# What does a minibinder need to fit an archaeal peptidase M20 protein?

A phenylalanine on the target's first helix marks the site, which spans several helices and neighbouring strands. The target is a peptidase M20 dimerisation domain-containing protein from an Asgard group archaeon, possibly just one domain of it. All structures and binding outcomes here are model predictions, not assay measurements.

Target: MKAIEFFNNTRKECLDDLFDFIRIPSVTRDRNAVKDAADWLMNRLKETADYAELLDTLGNPVILAKWDPQNDNNIHQKVPCILFYGHYDVQPPEPLDKWISPPFEPEIRDGRIYARGVGDNKGQLFANLRAIECIHQSNELGVRVIFVFDGEEELGSPNLEKALEKKSDLFKDVDLVLQKEKGIQ

Starting binder: MENEFDESFSEYAKFIIKLIVFYNRNKKEFKEFLEELFEEDDDDDGEVYKIDFDDFNIYIYVVK

Co-folded model of the target and the binder:
């Protein structure tokens, strides 16, 4: 599988980029930091996505992105579609004295990455994004992929549904939804 | 640096690569693949697969 070979050959660059993302202290109520993380993600998405849009809300922005399949499909068959949900906002790091290393300075210890957001949800979000980038670079994408990046998950996502309703046509053919935590669909 | 890269991150990213590439073939084959490997939660009208990683869980919802 060429995408896995590409991932393995670019692990150093991937780690560096993940650390840049983690260093942005996108605590949910810090709107400037959240906007910086959203802008970082938008710049990244525009490198490979066929569609990327930052949706303003009454709170933090929602990001949508789509990759269409790279192979010709039978036009009489429905294109399979996978949706990935993630959030780029993080919990506040306080109390700071419980951290061995600064919460927004990622550090590898015992083969693990330690920083706020690595486990919820920037790490998984970026891993999903890196996966699609590797597949796209290797010309192996045979399905549609949609990303929904939420900036308010730690507040219960109060503006997400309304933002997505404006783009309901994007979601009409979704077959699978992948997310970190179990939720009501 | 090579040995310091988080194995959990790499394992997850490679799993997602395989999932996206494999799904392209057939929904039935993909569903059978998931059922062989992971727990299925059939408590509602949707199908949900839970995949356990060391530090977190991933849920895959099949839209009907």
């Amino acid at each position: 599988m060429k995408a896995i070979e590409f991932f393995n050959n670019t692990r150093k660059e991937c780690l560096d980029d993940l650390f840049d993302f983690i260093r942005i202290p996108s605590v949910t109520r810090d709107r400037n930091a959240v906007k910086d993380a959203a802008d970082w993600l938008m710049n990244r998405l525009k490198e490979t996505a066929d569609y990327a849009e930052l949706l303003d809300t009454l709170g933090n922005p929602v990001i949508l992105a789509k990759w269409d399949p790279q192979n010709d499909n039978n036009i009489h068959q429905k294109v399979p579609c996978i949706l990935f949900y993630g959030h780029y906002d993080v919990q506040p790091p306080e109390p700071l004295d419980k951290w061995i290393s600064p919460p927004f300075e990622p550090e590898i210890r015992d083969g693990r990455i330690y920083a706020r957001g690595v486990g919820d949800n920037k790490g998984q979000l970026f891993a999903n994004l890196r996966a699609i980038e590797c597949i796209h670079q290797s010309n192996e994408l045979g399905v549609r992929v949609i990303f929904v990046f939420d900036g308010e998950e730690e507040l219960g996502s109060p503006n997400l549904e309304k933002a997505l309703e404006k783009k309901s046509d994007l979601f009409k053919d979704v077959d699978l939804v992948l997310q970190k935590e179990k939720g009501i669909q | 640096m090579e040995n310091e890269f988080d194995e959990s991150f790499s394992e997850y990213a490679k799993f997602i690569i395989k999932l996206i590439v494999f799904y392209n073939r057939n929904k039935k084959e993909f569903k059978e693949f998931l059922e062989e490997l992971f727990e299925e939660d059939d408590d509602d009208d949707g199908e949900v697969y839970k995949i356990d990683f060391d530090d977190f869980n991933i849920y895959i919802y099949v839209v009907k």

Every swap is in the 64-residue binder. Each variant is compared with the baseline, the best design so far.

## 1. Are F5A, D6Q, F9M and I58E expected to weaken binding?

Result: Yes, weaker binding is predicted. Binder Phe9 nestles among target Phe7, Cys14, Leu18, Phe126 and Ala127, whereas methionine only grazes the target. Ala5 and Gln6 also lose packing, and Glu58 trades target Leu178 for a salt bridge with Lys180. The pose shifts, and lost hydrophobic contact is a likely cost.

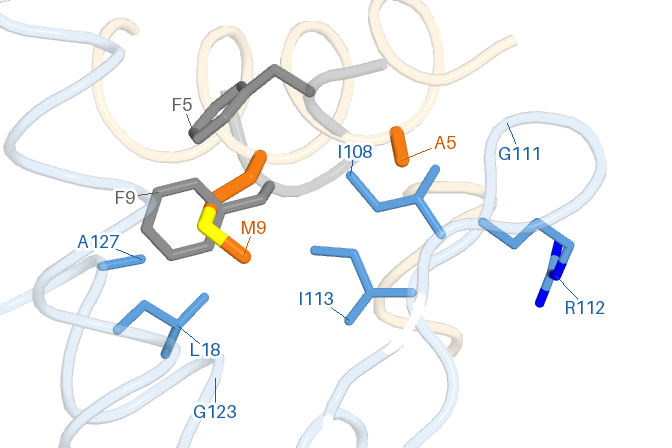
F9M and F5A near target Leu18, Arg112 and Ile113, with old side chains gray, new ones orange and the target blue. Here and below, any dashes link polar atoms that lie close in one sampled model; the discussion ignores those that don't recur across predictions.

## 2. Are F9H, I16Q and L19Q a predicted upgrade?

Result: No, a large predicted downgrade. The model cannot place this variant reliably. All three swaps add polarity to the binder's first helix, probably a poor match where Phe9 fills its hydrophobic pocket and Ile16 meets target Phe84 and Ala131.

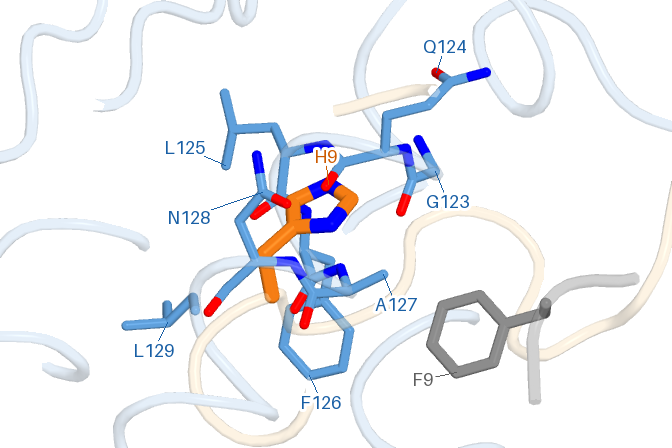
F9H, overlaid on the earlier pose, near target Phe126 and Ala127.

## 3. Do M1K, I17A and I20Q reduce predicted binding?

Result: Yes, predicted binding falls sharply. No dependable pose emerges. In the baseline, binder Ile17 and Ile20 together cover target Ile4, Phe84, Ala131 and Ile135, while Met1 has no lasting contact. Shrinking one isoleucine and making the other polar plausibly undoes that nonpolar fit.

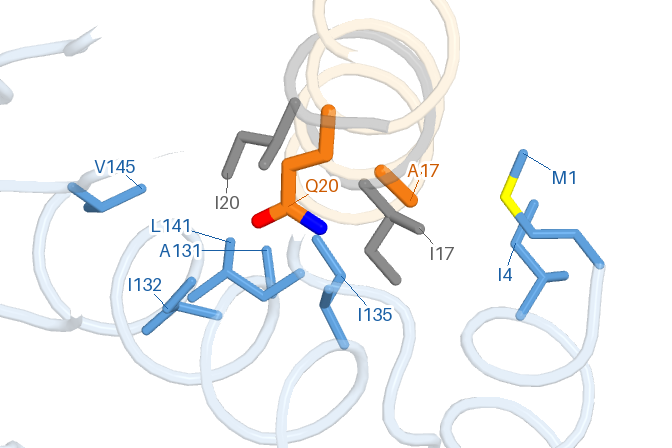
I20Q and I17A, overlaid on the earlier pose, near target Ile4, Ala131 and Ile135.

## 4. Will E2L, F5I, F56L and Y61F strengthen predicted engagement?

Result: No, the binder is predicted to engage about as strongly. Binder Leu2 picks up target Leu15 as position 5 releases it, and Leu56 still meets target Gln124. Phe61 loses a hydrogen bond to target Gly183 but keeps its backbone pairing with Val177, so the hydroxyl seems dispensable.

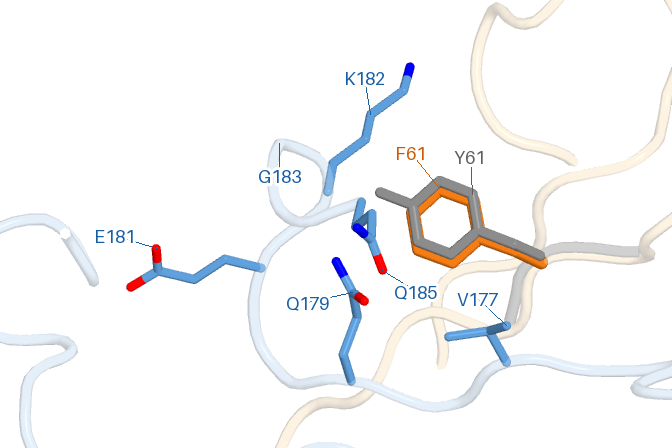
Y61F beside target Val177, Gln179 and Gly183.

## 5. Would the Y23F, D54K and Y61I variant outcompete the baseline?

Result: Plausibly not; they are predicted to be evenly matched. Binder Phe23 keeps the ring against target Pro80, Ile82 and Leu176, adding Cys81 and Val143. That may offset Lys54 giving up the salt bridge to target Arg112 and Ile61 packing less widely.

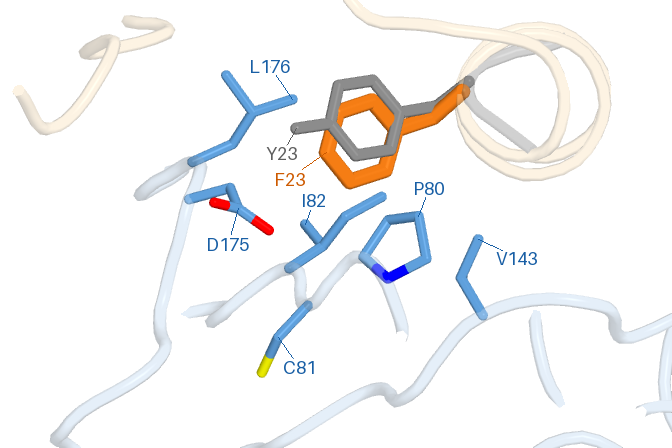
Y23F among target Pro80, Ile82 and Leu176.

## 6. Is the E4R, F30Y and Y59H variant expected to bind less well?

Result: No, comparable binding is expected. Binder position 4 stays peripheral, and Tyr30 leaves target Leu176. His59 loses packing on target Lys180 and Lys182 but keeps the backbone bond to Gln179, which may matter more than the side chain.

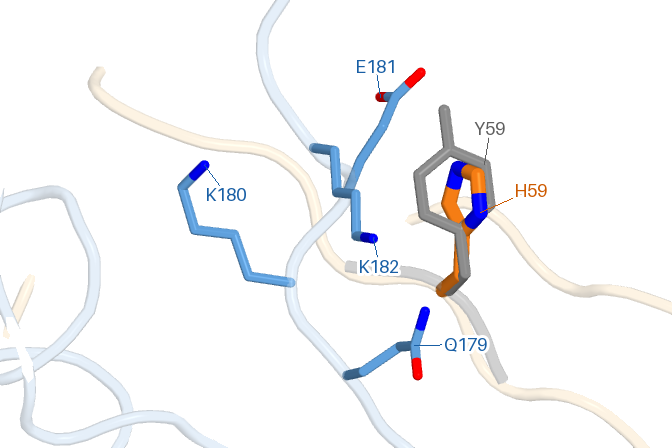
Y59H beside target Gln179 to Lys182.

## 7. Do D6E, A13R and Y23H upgrade predicted binding?

Result: No, they are a steep predicted downgrade. The binder's placement becomes uncertain. Its small Ala13 faces target Phe7, where a long, charged arginine may not fit, and histidine may suit the nonpolar surroundings of Tyr23 poorly. No swap can be singled out.

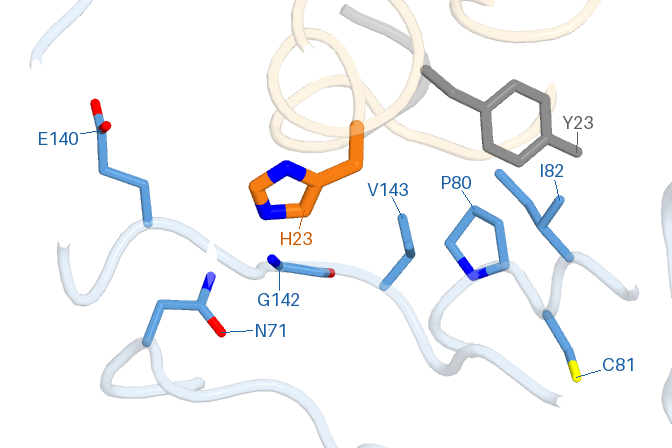
Y23H, overlaid on the earlier pose, near target Pro80, Ile82 and Val143.

## 8. Do K27P, N57L and Y59E reduce predicted binding?

Result: No, predicted binding holds. Binder Glu59 brings a like charge near target Glu181, yet stays paired with Gln179. Leu57 adds a backbone bond and packing with that same glutamate, perhaps compensating. Pro27 hardly reaches the target.

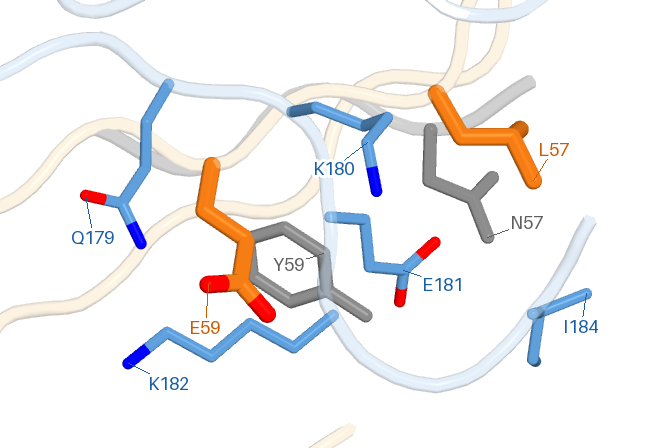
Y59E and N57L near target Gln179 and Glu181.

## 9. Will D6V, S10F and E11K strengthen predicted engagement?

Result: Yes, stronger engagement is predicted, and this becomes the baseline. Binder Ser10 touches only target Phe7, whereas Phe10 also reaches Arg11, Cys14 and Leu15. Val6 replaces a charge with nonpolar packing on target Ile108 and Ile113, and its backbone bonds to Gly111. Lys11 makes no lasting contact, so the other two swaps are the likelier contributors.

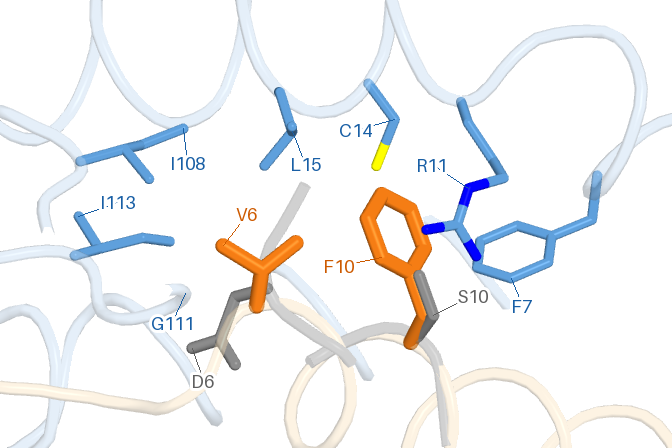
D6V and S10F near target Phe7, Leu15, Ile108 and Ile113.

## 10. Would the E2N, E4I, F9W and N24Q variant outcompete the baseline?

Result: Yes, it is predicted to, and all four swaps carry forward. The larger binder Trp9 adds target Phe126 and hydrogen-bonds to the Gly123 backbone, which phenylalanine's ring cannot do. The longer Gln24 reaches the backbone of target Glu140 and Gly142. Ile4 keeps its pairing with target Ile113, while Asn2 trades a salt bridge and several hydrogen bonds for packing on target Trp99. The credit cannot be divided.

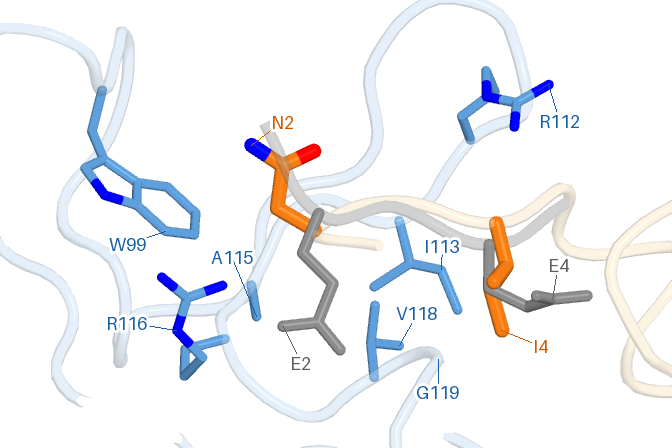
E2N and E4I near target Trp99, Ile113 and Arg116.

## 11. Are N3E, I58A and Y59H expected to weaken binding?

Result: Yes, weaker binding is predicted. Binder Glu3 gains a salt bridge with target Arg112, but Ala58 only skims target Leu178, where isoleucine packs. Since Y59H appears in the neutral variant 6, the shortened position 58 is the likelier culprit.

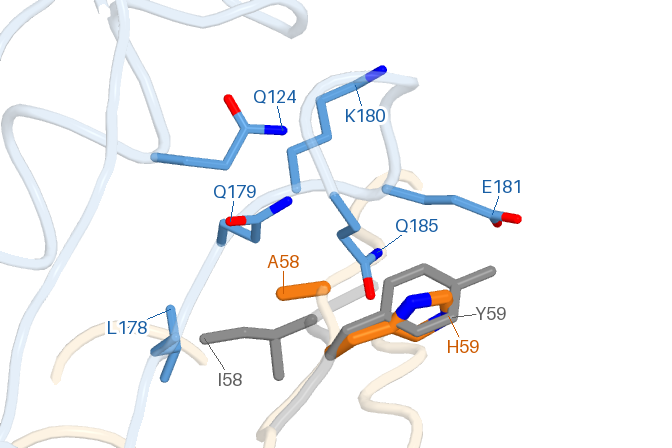
Y59H and I58A near target Leu178 and Gln179.

## 12. Are N3S, W9F and Y59E a predicted upgrade?

Result: No, a predicted sideways move. Binder Ser3 still hydrogen-bonds to target Arg112, and Glu59 remains paired with Gln179. Phe9 gives up target Phe126 and the bond to Gly123 but stays in the pocket, suggesting either ring can serve.

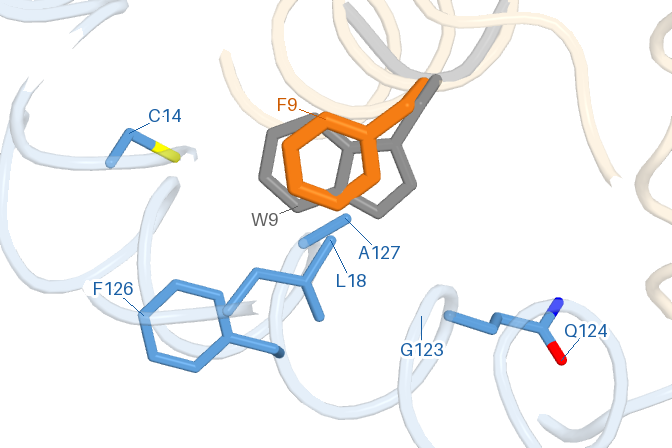
W9F among target Cys14, Leu18 and Phe126.

## 13. Do F5M, Q24R, F56Y and I58Q reduce predicted binding?

Result: Yes, predicted binding drops. Binder Met5 still rests on target Arg112, but Arg24 loses the bonds to the target's Glu140 and Gly142. Tyr56 and Gln58 each gain a hydrogen bond, apparently too little to compensate as position 58 again leaves target Leu178.

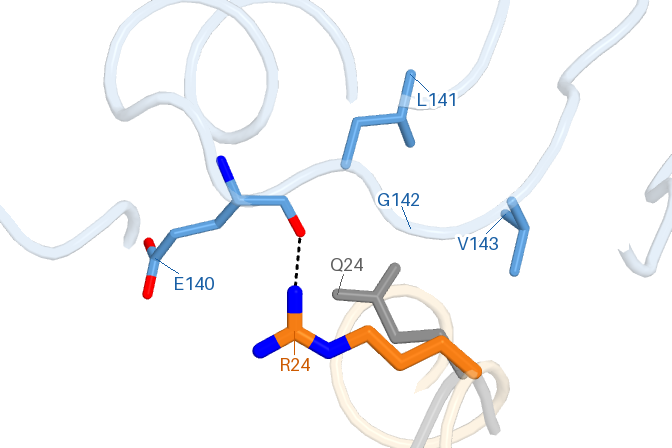
Q24R beside target Glu140 and Gly142.

## 14. Will F5L, K18P and Y23F strengthen predicted engagement?

Result: No, similar strength is predicted. Binder Leu5 keeps target Arg112, and Phe23 again spreads onto target Cys81. Pro18 loses target Ile4; proline usually strains a helix, but no net penalty shows here.

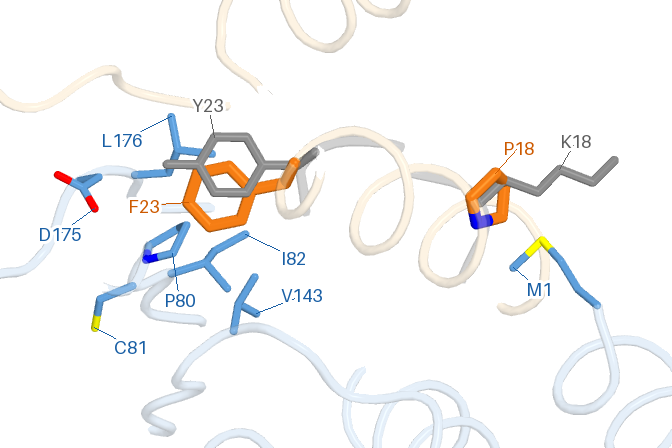
Y23F and K18P with target Met1, Pro80 and Ile82.

## 15. Would the L19K, R25K and V63K variant outcompete the baseline?

Result: No, it is predicted to lose. Binder Lys63 keeps the backbone bond to target Asp175 but loses valine's packing on Val174. Lys19 drops a faint touch on target Leu178, and position 25 has no stable contact either way. These small changes only partly explain the outcome.

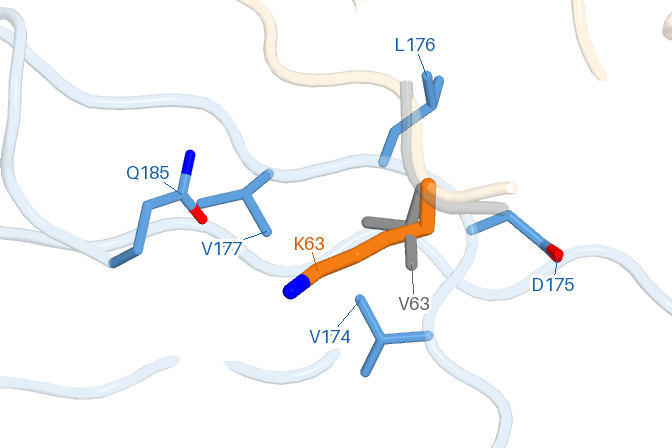
V63K beside target Val174 and Asp175.

## 16. Is the I4M, V6E, F10E and Y12H variant expected to bind less well?

Result: Yes, a weaker hold is predicted. Binder Met4 keeps its contacts, but Glu6 loses target Ile108, and Glu10 exchanges target Leu15 for a salt bridge with Arg11. His12 bonds to target Asn128 but no longer to Gln124. Charge seems a poor substitute for nonpolar packing here.

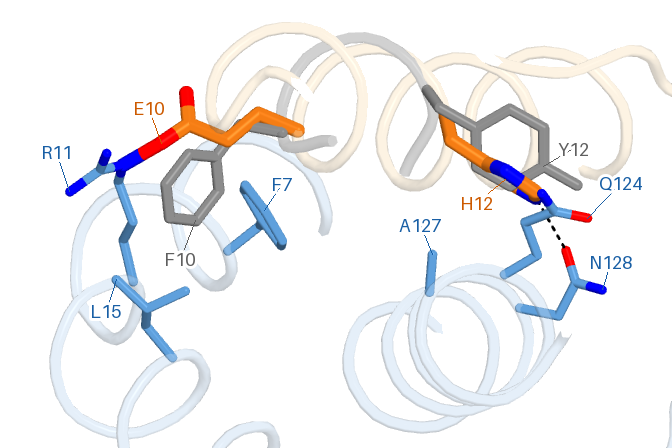
Y12H and F10E near target Arg11, Gln124 and Asn128.

## 17. Do I4L, W9F and F56D upgrade predicted binding?

Result: No, they are a predicted downgrade. Binder Leu4 preserves its contacts, and Phe9 sits as in the neutral variant 12. Suspicion falls on the short, charged Asp56, which leaves target Gln124, as does binder Tyr12.

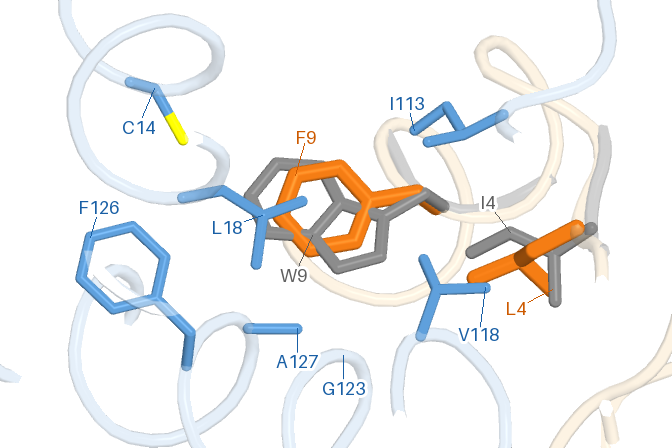
W9F and I4L near target Leu18, Ile113 and Phe126.

## 18. Do A13I, I58L and Y61I reduce predicted binding?

Result: No, they increase predicted binding, and all three are kept. Binder Ile13 retains target Phe7 and Ala127 and adds Ala131, plausibly filling space that alanine leaves empty. Leu58 still covers target Leu178, and Ile61 keeps its pairing with Val177. The added packing is a likely, though unisolated, cause.

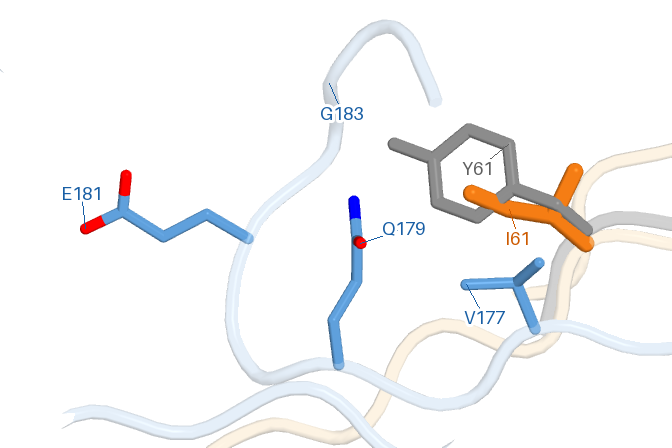
Y61I beside target Val177 and Gln179.

## What does this target want from a binder?

The best design combines variants 9, 10 and 18. Its modelled interface is confident, and its predicted binding is far better than the start's.

Final binder: MNNIFVESWFKYIKFIIKLIVFYQRNKKEFKEFLEELFEEDDDDDGEVYKIDFDDFNLYIIVVK

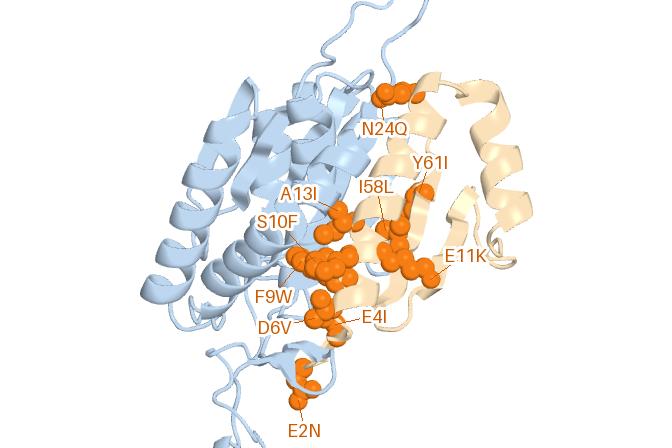
The final complex, with target pale blue, binder pale orange and changed side chains as orange spheres.

The predictions favor a binder helix with a broad hydrophobic face: valine at 6, tryptophan or phenylalanine at 9, phenylalanine at 10, and isoleucines at 13, 16, 17 and 20. These cover the target around Phe7, Leu18, Phe84, Ile113, Ala127 and Ile135. Binder Tyr12 and Gln24 add hydrogen bonds, while position 23 accepts tyrosine or phenylalanine.

They also favor backbone pairing on both flanks: binder 2, 4 and 6 with target Ala115, Ile113 and Gly111, and binder 59, 61 and 63 with target Gln179, Val177 and Asp175. Side chains at 59 and 61 can vary, but 58 appears to need leucine or isoleucine against target Leu178, and 56 a nonpolar group.

Since swaps always come in groups, these preferences are inferences. The predictions argue against polar or charged residues on the hydrophobic face, against shrinking its side chains, and against trading packing for a salt bridge.